Interviewer: What is the most distinctive residue of this site on the co-chaperonin GroES?

Designer: A leucine on one of its strands. The starting binder, a 72-residue helical miniprotein, surrounds its side chain and hydrogen-bonds to its backbone. All structures and binding effects here are computed, not measured.

Interviewer: The target sequence is MSSSVRPLEDRILIKPTEPETKTASGLFLPESAKERPMQGTVIATGPGLLLDNGERSVVNVKKGDTVVYGKYAGTEIEIKNTTHVIVRESELLGVMTK

The starting binder is SEEEFRKLSPFTQRLIRYRADTIKENDPEWSDERARRKARYLVSANAPRQDQHRPVFEVLIAAHEAARAAAQ

Structure prediction before any mutation:
Amino acid sequence: MSSSVRPLEDRILIKPTEPETKTASGLFLPESAKERPMQGTVIATGPGLLLDNGERSVVNVKKGDTVVYGKYAGTEIEIKNTTHVIVRESELLGVMTK
Amino acid sequence: SEEEFRKLSPFTQRLIRYRADTIKENDPEWSDERARRKARYLVSANAPRQDQHRPVFEVLIAAHEAARAAAQ
């Protein structure tokens, strides 16, 4: 039991893929992209936002999913000397297929 | 609403479909309506950054649409 960070609301804890990994597992990105996307593994998810109508908008990704997000999205945090990032669900750009 | 959806740009419509499909893939028990409603919310919540990420979204959406066409 090493996890000490539990995301709140619609936030997601991601462990970035190692530095030499290409974005989106080989997808070609146009040079017009101002920010190269990052890829990482979902470590933990929040319970989702509780909406004004009482419905909970649960987070639709799960621990273990590989996701694509913006390089400057969210907030970086170090856990046991490893950089992680916390993003909002809406800041995900995609989920990699298996 | 259907009328408000039709007024959205073609790109935004594709993005909403992409996000809804992704939701359904991860949570197959969700209805199409629930998935579309959340997809619209996610697009709206990300709207300030949408233009910044448009080239990336275009690549992801095209790959997704090609994969769906190939599966038919």
């Amino acid at each position: 039991m090493s996890s000490s960070v539990r995301p709140l609301e619609d936030r997601i804890l991601i462990k970035p893929t190692e530095p030499e990994t290409k974005t989106a597992s080989g997808l070609f990105l146009p040079e017009s992209a101002k920010e190269r996307p990052m890829q990482g593994t979902v470590i933990a998810t929040g319970p989702g936002l509780l909406l004004d109508n009482g419905e909970r908008s649960v987070v639709n990704v799960k621990k273990g999913d590989t996701v694509v997000y913006g390089k400057y999205a969210g907030t970086e945090i170090e856990i046991k000397n490893t950089t992680h990032v916390i993003v909002r669900e809406s800041e995900l750009l995609g989920v990699m297929t298996k | 609403s259907e009328e408000e959806f039709r007024k959205l740009s073609p790109f935004t419509q594709r993005l909403i479909r992409y996000r809804a499909d992704t939701i359904k893939e991860n949570d197959p028990e969700w209805s199409d309506e629930r998935a579309r409603r959340k997809a619209r919310y996610l697009v709206s919540a990300n709207a300030p950054r949408q233009d910044q990420h448009r080239p990336v979204f275009e690549v992801l959406i095209a790959a997704h649409e090609a994969a769906r066409a190939a599966a038919q």

That leucine is target L93. The first mutant is I23N+Y41W+Q52L. Binder I23, in helix 2, rests on target N60; in helix 3, Y41 rests on target L49 and Q52 hydrogen-bonds to target E35. Tighter or looser?

Designer: Looser, by prediction. N23 and W41 keep their partners, but L52 trades its hydrogen bond for contact with target K34. Binder Y18 and R19 also lose bonds to the target backbone, which may contribute.

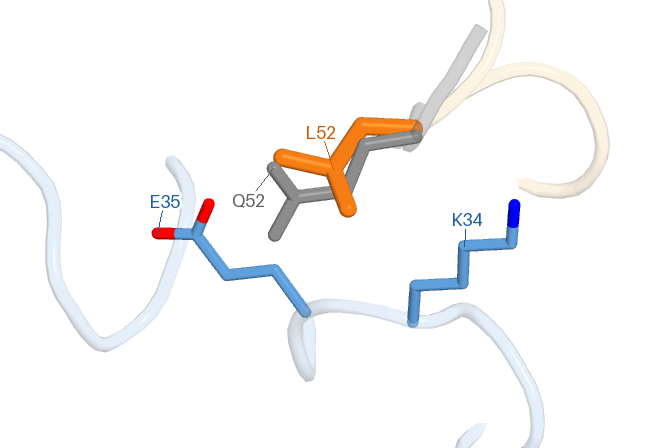
Q52L near target K34 and E35, with the old side chain gray, the new one orange and target residues blue. Dashes in these pictures mark polar contacts in a single prediction; the text goes by what most predictions agree on, which may be fewer bonds.

Interviewer: In helix 3, R49 forms a salt bridge with target E91, and V56 sits against target L29, P37 and L93. Gain, loss or no change from R49P+V56T?

Designer: A predicted loss. P49 has no lasting contact, and T56 exchanges target L29 for P30. Proline may strain the helix, and threonine brings a hydroxyl into a hydrophobic patch.

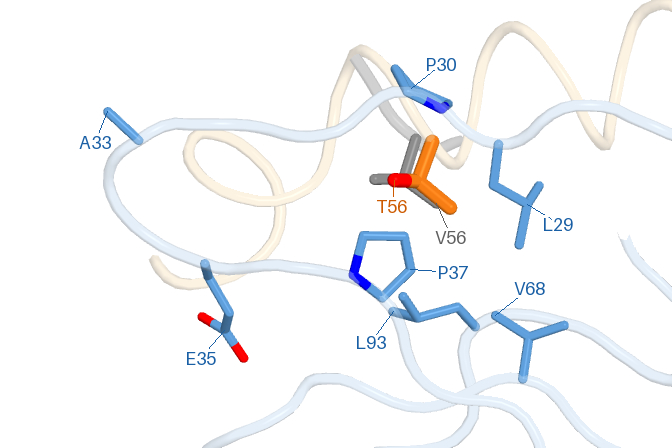
V56T among target L29, P30, P37 and L93.

Interviewer: Further along that helix, F57 touches target L93 and V59 touches target L27. What would you expect from F57Y+V59P?

Designer: Much weaker binding, probably. Y57 still reaches L93, but P59 loses L27. Proline lacks the backbone NH a helix needs, so it is my main suspect.

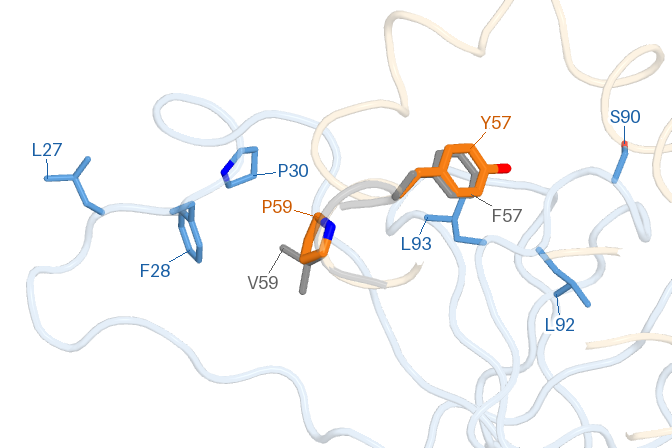
F57Y and V59P with target L27, F28 and L93.

Interviewer: Characterise R49G+V59A, at the positions that meet target E91 and L27.

Designer: Neutral: modelled binding is about the same. G49 gives up the salt bridge, A59 still touches L27, and binder N46 gains a bond to the backbone of target S90. The bridge looks dispensable.

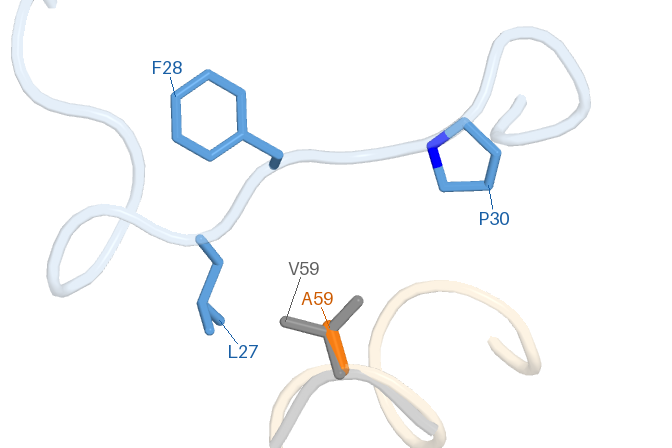
V59A beside target L27, F28 and P30.

Interviewer: N26, in helix 2, hydrogen-bonds to the backbone of target N60, and P55, in helix 3, lies against target P30 and A33. Is N26R+P55E tighter or looser?

Designer: Predicted tighter, so it becomes the parent. R26 lies along target N60 and K62 and forms a salt bridge with D65, despite K62's like charge. Binder E55 only grazes the target, but removing proline may steady the helix. Either mutation could be responsible.

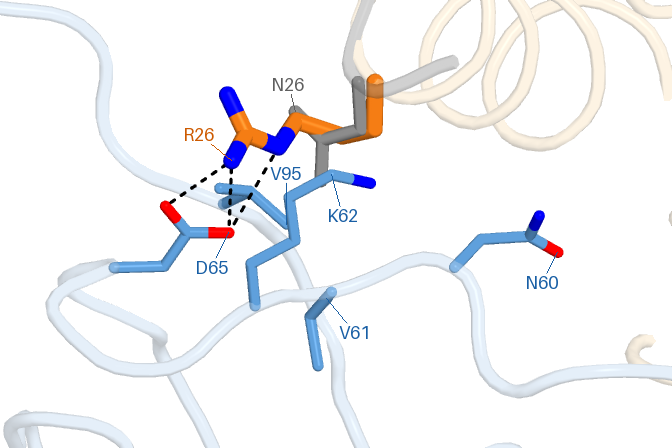
N26R near target N60, K62 and D65.

Interviewer: L42, in helix 3, covers target E89 and S90, while F57 meets target L93. Gain, loss or no change from L42F+F57K?

Designer: A computed loss. Both keep their partners, but binder Y18 loses its bond to the L93 backbone and R49 loses its salt bridge. Lysine's charge probably sits poorly beside a leucine.

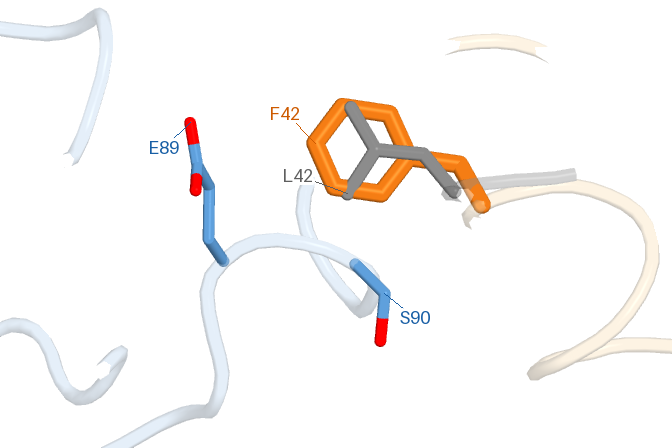
L42F against target E89 and S90.

Interviewer: R19, in helix 2, bonds to the backbone of target S90 and L92. Binder A45 skims S90, and V56 occupies the hydrophobic patch. Your expectation for R19E+A45V+V56A?

Designer: Expect far weaker binding. E19 makes no stable contact, V45 still only skims S90, and A56 touches just target P30. Glutamate cannot donate hydrogen bonds to backbone carbonyls as arginine does, and alanine likely leaves the patch underfilled.

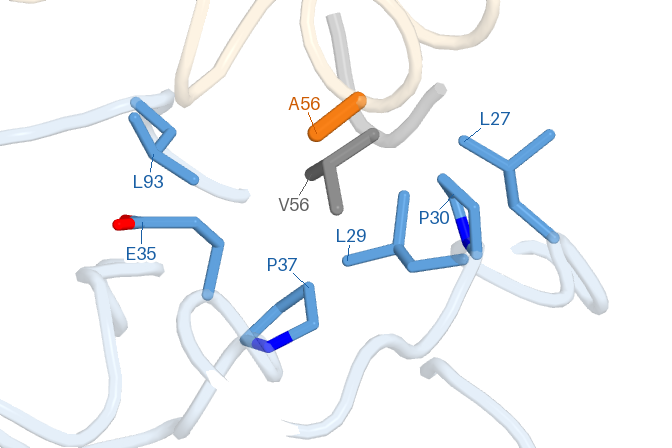
V56A with target L29, P30, P37 and L93.

Interviewer: Y18, in helix 2, bonds to the target's L93 backbone. K38, in helix 3, bonds to target N60 and the V58 backbone and pairs with E89. How does Y18M+K38Q affect binding?

Designer: Very unfavourably, in the prediction. M18 hardly reaches L93, Q38 shifts to target S57, and binder R19 loses its backbone bonds. The tyrosine hydroxyl and lysine charge both seem to support this polar network, though their effects aren't separated.

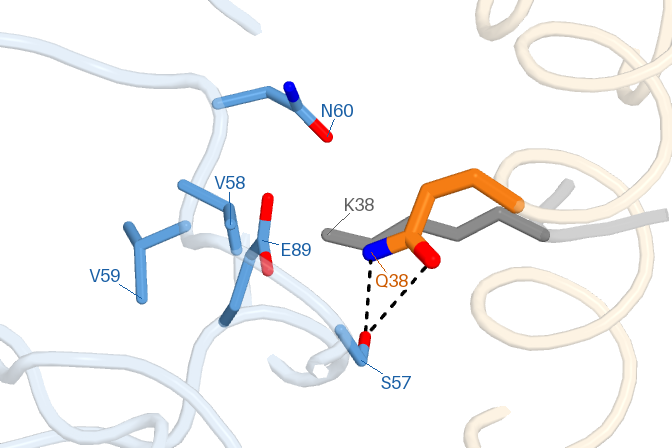
K38Q near target S57, V58, N60 and E89.

Interviewer: R26 pairs with target D65, and R49 with target E91. Tighter or looser with R26E+R49W?

Designer: Neither; predicted affinity roughly matches the parent's. E26 keeps target N60 but faces D65's like charge, while W49 spreads over target G70, A73 and E91. The effects may cancel, or neither bridge matters much.

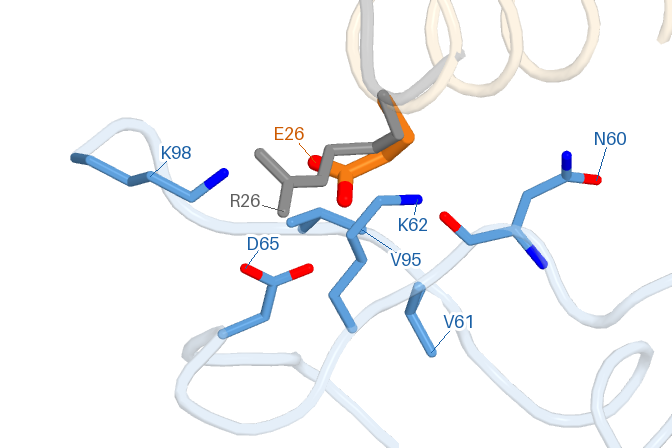
R26E near target N60, K62 and D65.

Interviewer: Next is R26H+N46S+L60E. Besides R26 at target D65, this involves helix 3, where N46 touches target S90 and L60 touches target L27 and L93. Gain, loss or no change?

Designer: A large predicted loss. The binder cannot be placed reliably, so the new contacts are unknown. Chemistry alone suggests that putting glutamate against target leucines is costly.

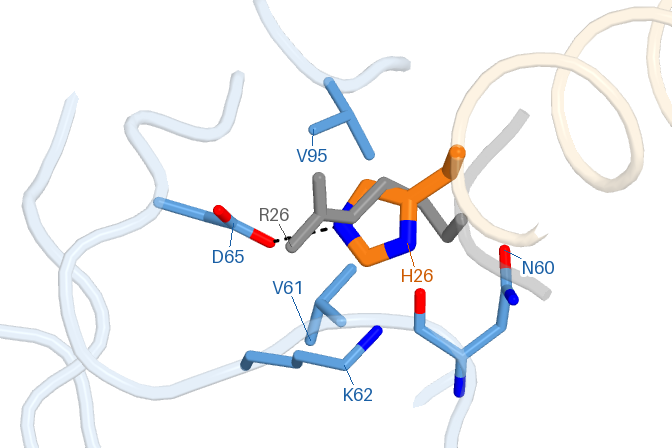
R26H with target N60, K62 and D65.

Interviewer: Binder L42 covers target E89 and S90, and binder E55 brushes target L29 and P30. What do you expect from L42M+E55F?

Designer: Weaker binding, likely. M42 keeps the same partners and F55 settles against P30. The contacts don't explain the decline.

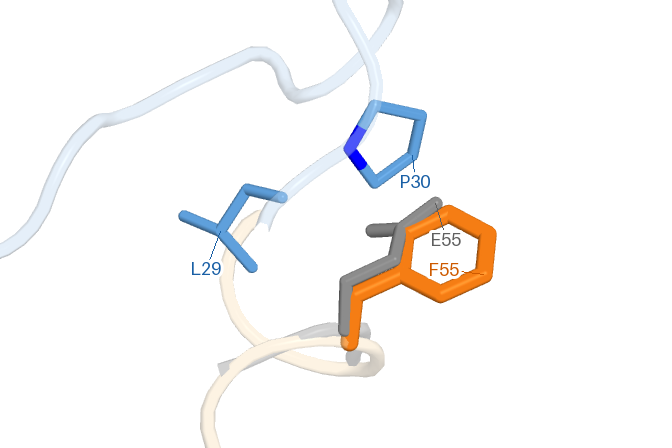
E55F beside target L29 and P30.

Interviewer: Binder I23 rests on target N60, loop residue D27 bonds to N60 and pairs with target K62, and F57 meets target L93. Characterise I23N+D27L+F57V.

Designer: Unfavourable: computed binding suffers. N23 hydrogen-bonds to N60 and V57 keeps L93, but L27 of the binder gives up the aspartate's polar contacts for target V58. Binder Y18, R19 and T22 also lose contacts, suggesting helix 2 sits less well.

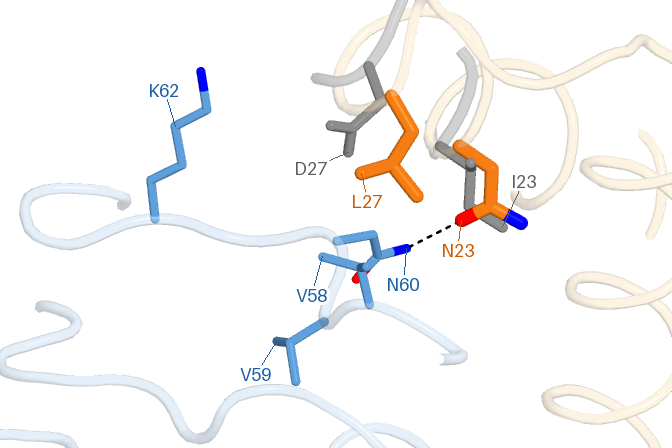
D27L and I23N around target V58, N60 and K62.

Interviewer: In helix 3, R34 pairs with target E55, R49 pairs with target E91, and V56 lies in the hydrophobic patch. Is R34Y+R49Y+V56F tighter or looser?

Designer: Predicted much looser. Y34 makes only glancing contact. Y49 and F56 reach further, to target G70 and V68 respectively, yet binder Y18, R19 and T22 lose contacts. The added bulk may push the binder out of position.

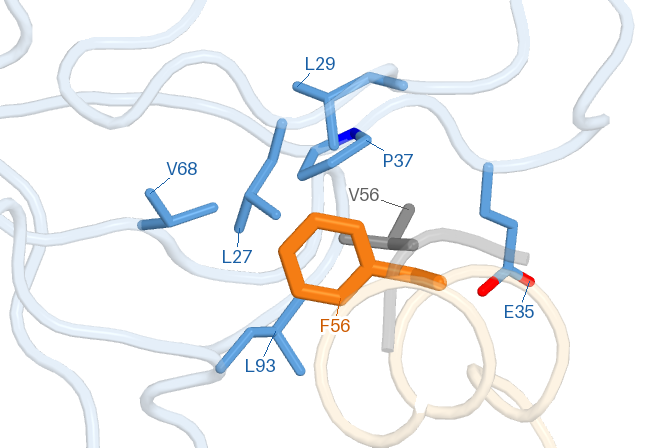
V56F among target L29, P37, V68 and L93.

Interviewer: Y18 bonds to the target's L93 backbone, I23 touches target N60, and F57 touches L93. Gain, loss or no change from Y18I+I23N+F57V?

Designer: A large computed loss. V57 keeps L93, but I18 finds no stable partner and N23 scarcely meets N60. The milder loss with I23N+D27L+F57V points toward the tyrosine, although those mutants also differ at binder position 27.

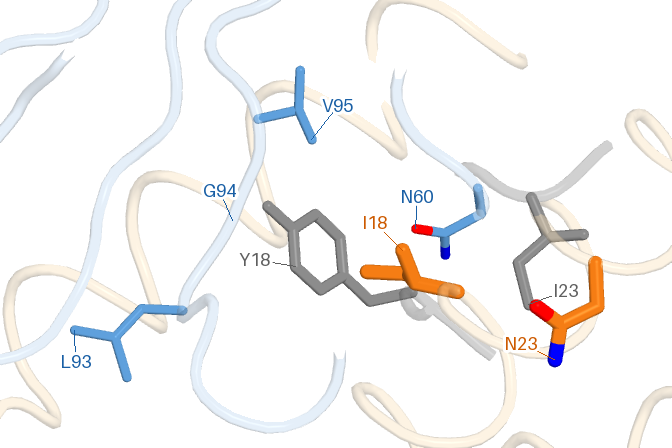
Y18I and I23N with target N60, L93 and V95.

Interviewer: H53, in helix 3, bonds to target E35 and touches L93, as do its neighbours V56 and F57 in the case of L93. What would you expect from H53Q+V56L+F57M?

Designer: Stronger binding, probably, and this is the new parent. Q53 lies against E35 and L93, and M57 keeps L93. L56 holds target L29, P37 and L93 and adds E35, while binder Q52 engages target K34 and E35. Flexible, helix-friendly side chains may fit better here, but the credit can't be divided.

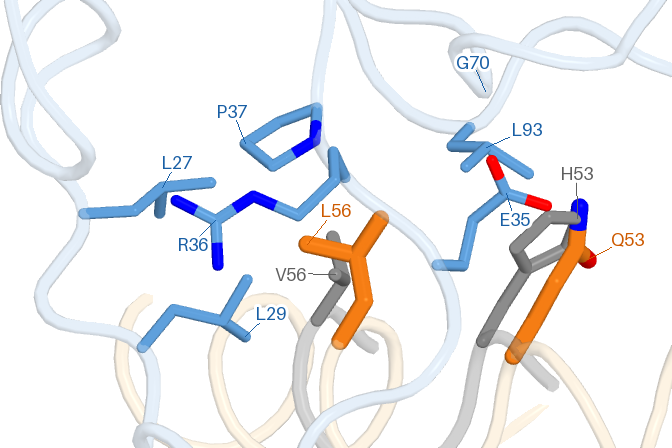
V56L and H53Q with target L29, E35, P37 and L93.

Interviewer: Q53 now touches target E35 and L93, and M57 touches L93. What is the effect of Q53M+M57T?

Designer: Unfavourable, as modelled. M53 keeps L93 but loses E35, and T57 hardly reaches L93. Threonine is probably too short, and methionine may suit acidic E35 less than glutamine does.

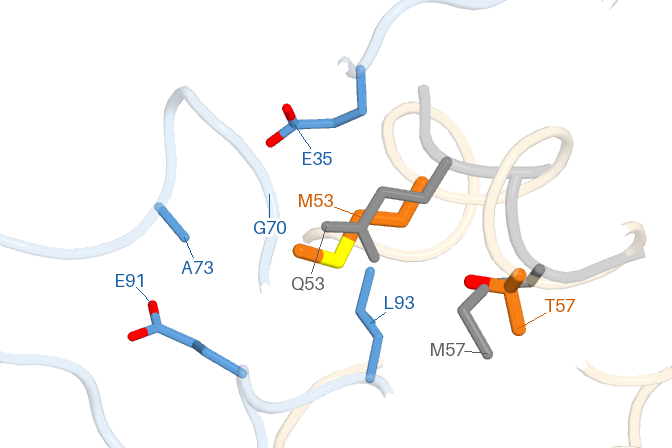
Q53M and M57T near target E35 and L93.

Interviewer: R26 pairs with target D65 close to positive K62, and R49 pairs with target E91. Tighter or looser with R26M+R49N?

Designer: Tighter by prediction, so it takes over as parent. Both bridges go: M26 lies on target N60 and V95, and N49 only brushes E91. Binder D51 gains a salt bridge with target K34, and Y18 adds packing against L93. Nonpolar contact may serve position 26 better than charge, though R49N could contribute.

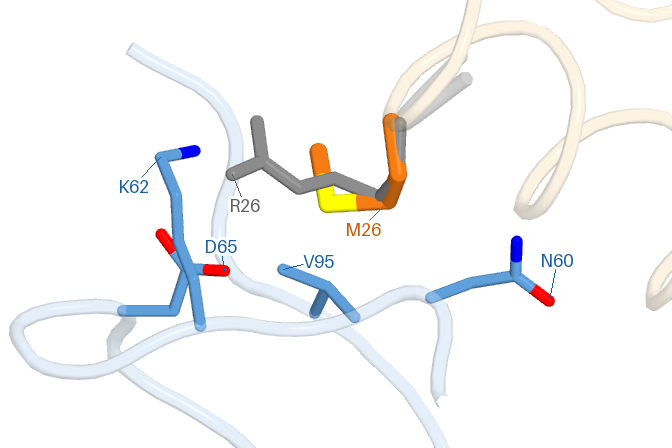
R26M among target N60, K62, D65 and V95.

Interviewer: Binder N46 touches target S90, and L56 touches target L29, E35, P37 and L93. Gain, loss or no change from N46Q+L56K?

Designer: A large predicted loss. Q46 barely meets S90. K56 forms a salt bridge with E35 but abandons the hydrophobic patch, and binder D51 loses target K34. The new bridge apparently cannot repay the lost packing.

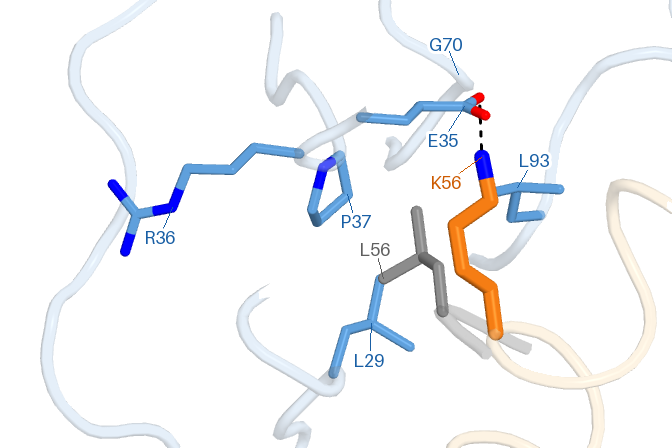
L56K with target L29, E35, P37 and L93.

Interviewer: Which design is best overall?

Designer: The R26M+R49N parent, which carries N26M+R49N+H53Q+P55E+V56L+F57M relative to the start. It is predicted to bind far better, with a confidently modelled interface.

Its sequence is SEEEFRKLSPFTQRLIRYRADTIKEMDPEWSDERARRKARYLVSANAPNQDQQRELMEVLIAAHEAARAAAQ

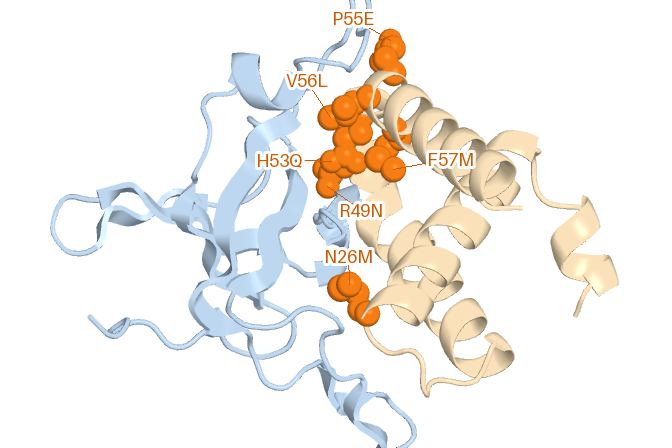
The final complex, with the target pale blue, the binder pale orange and side chains that differ from the start as orange spheres.

Interviewer: So what does this target want from a binder?

Designer: The predictions favor medium-sized hydrophobic side chains around target L27, L29, P37 and L93: leucine at binder positions 56 and 60, and methionine at 57, with glutamine at 53 beside target E35. They favor keeping binder Y18 and R19 as hydrogen-bond donors to the target backbone, and binder K38 and D27 around target N60. Methionine at binder position 26 fits against target N60 and V95, while salt bridges from 26 and 49 look optional.

Since mutations come in groups, each preference is an inference. The things to avoid appear to be proline within helix 3, charge against the target's leucines, and a small, polar or aromatic side chain at binder position 56.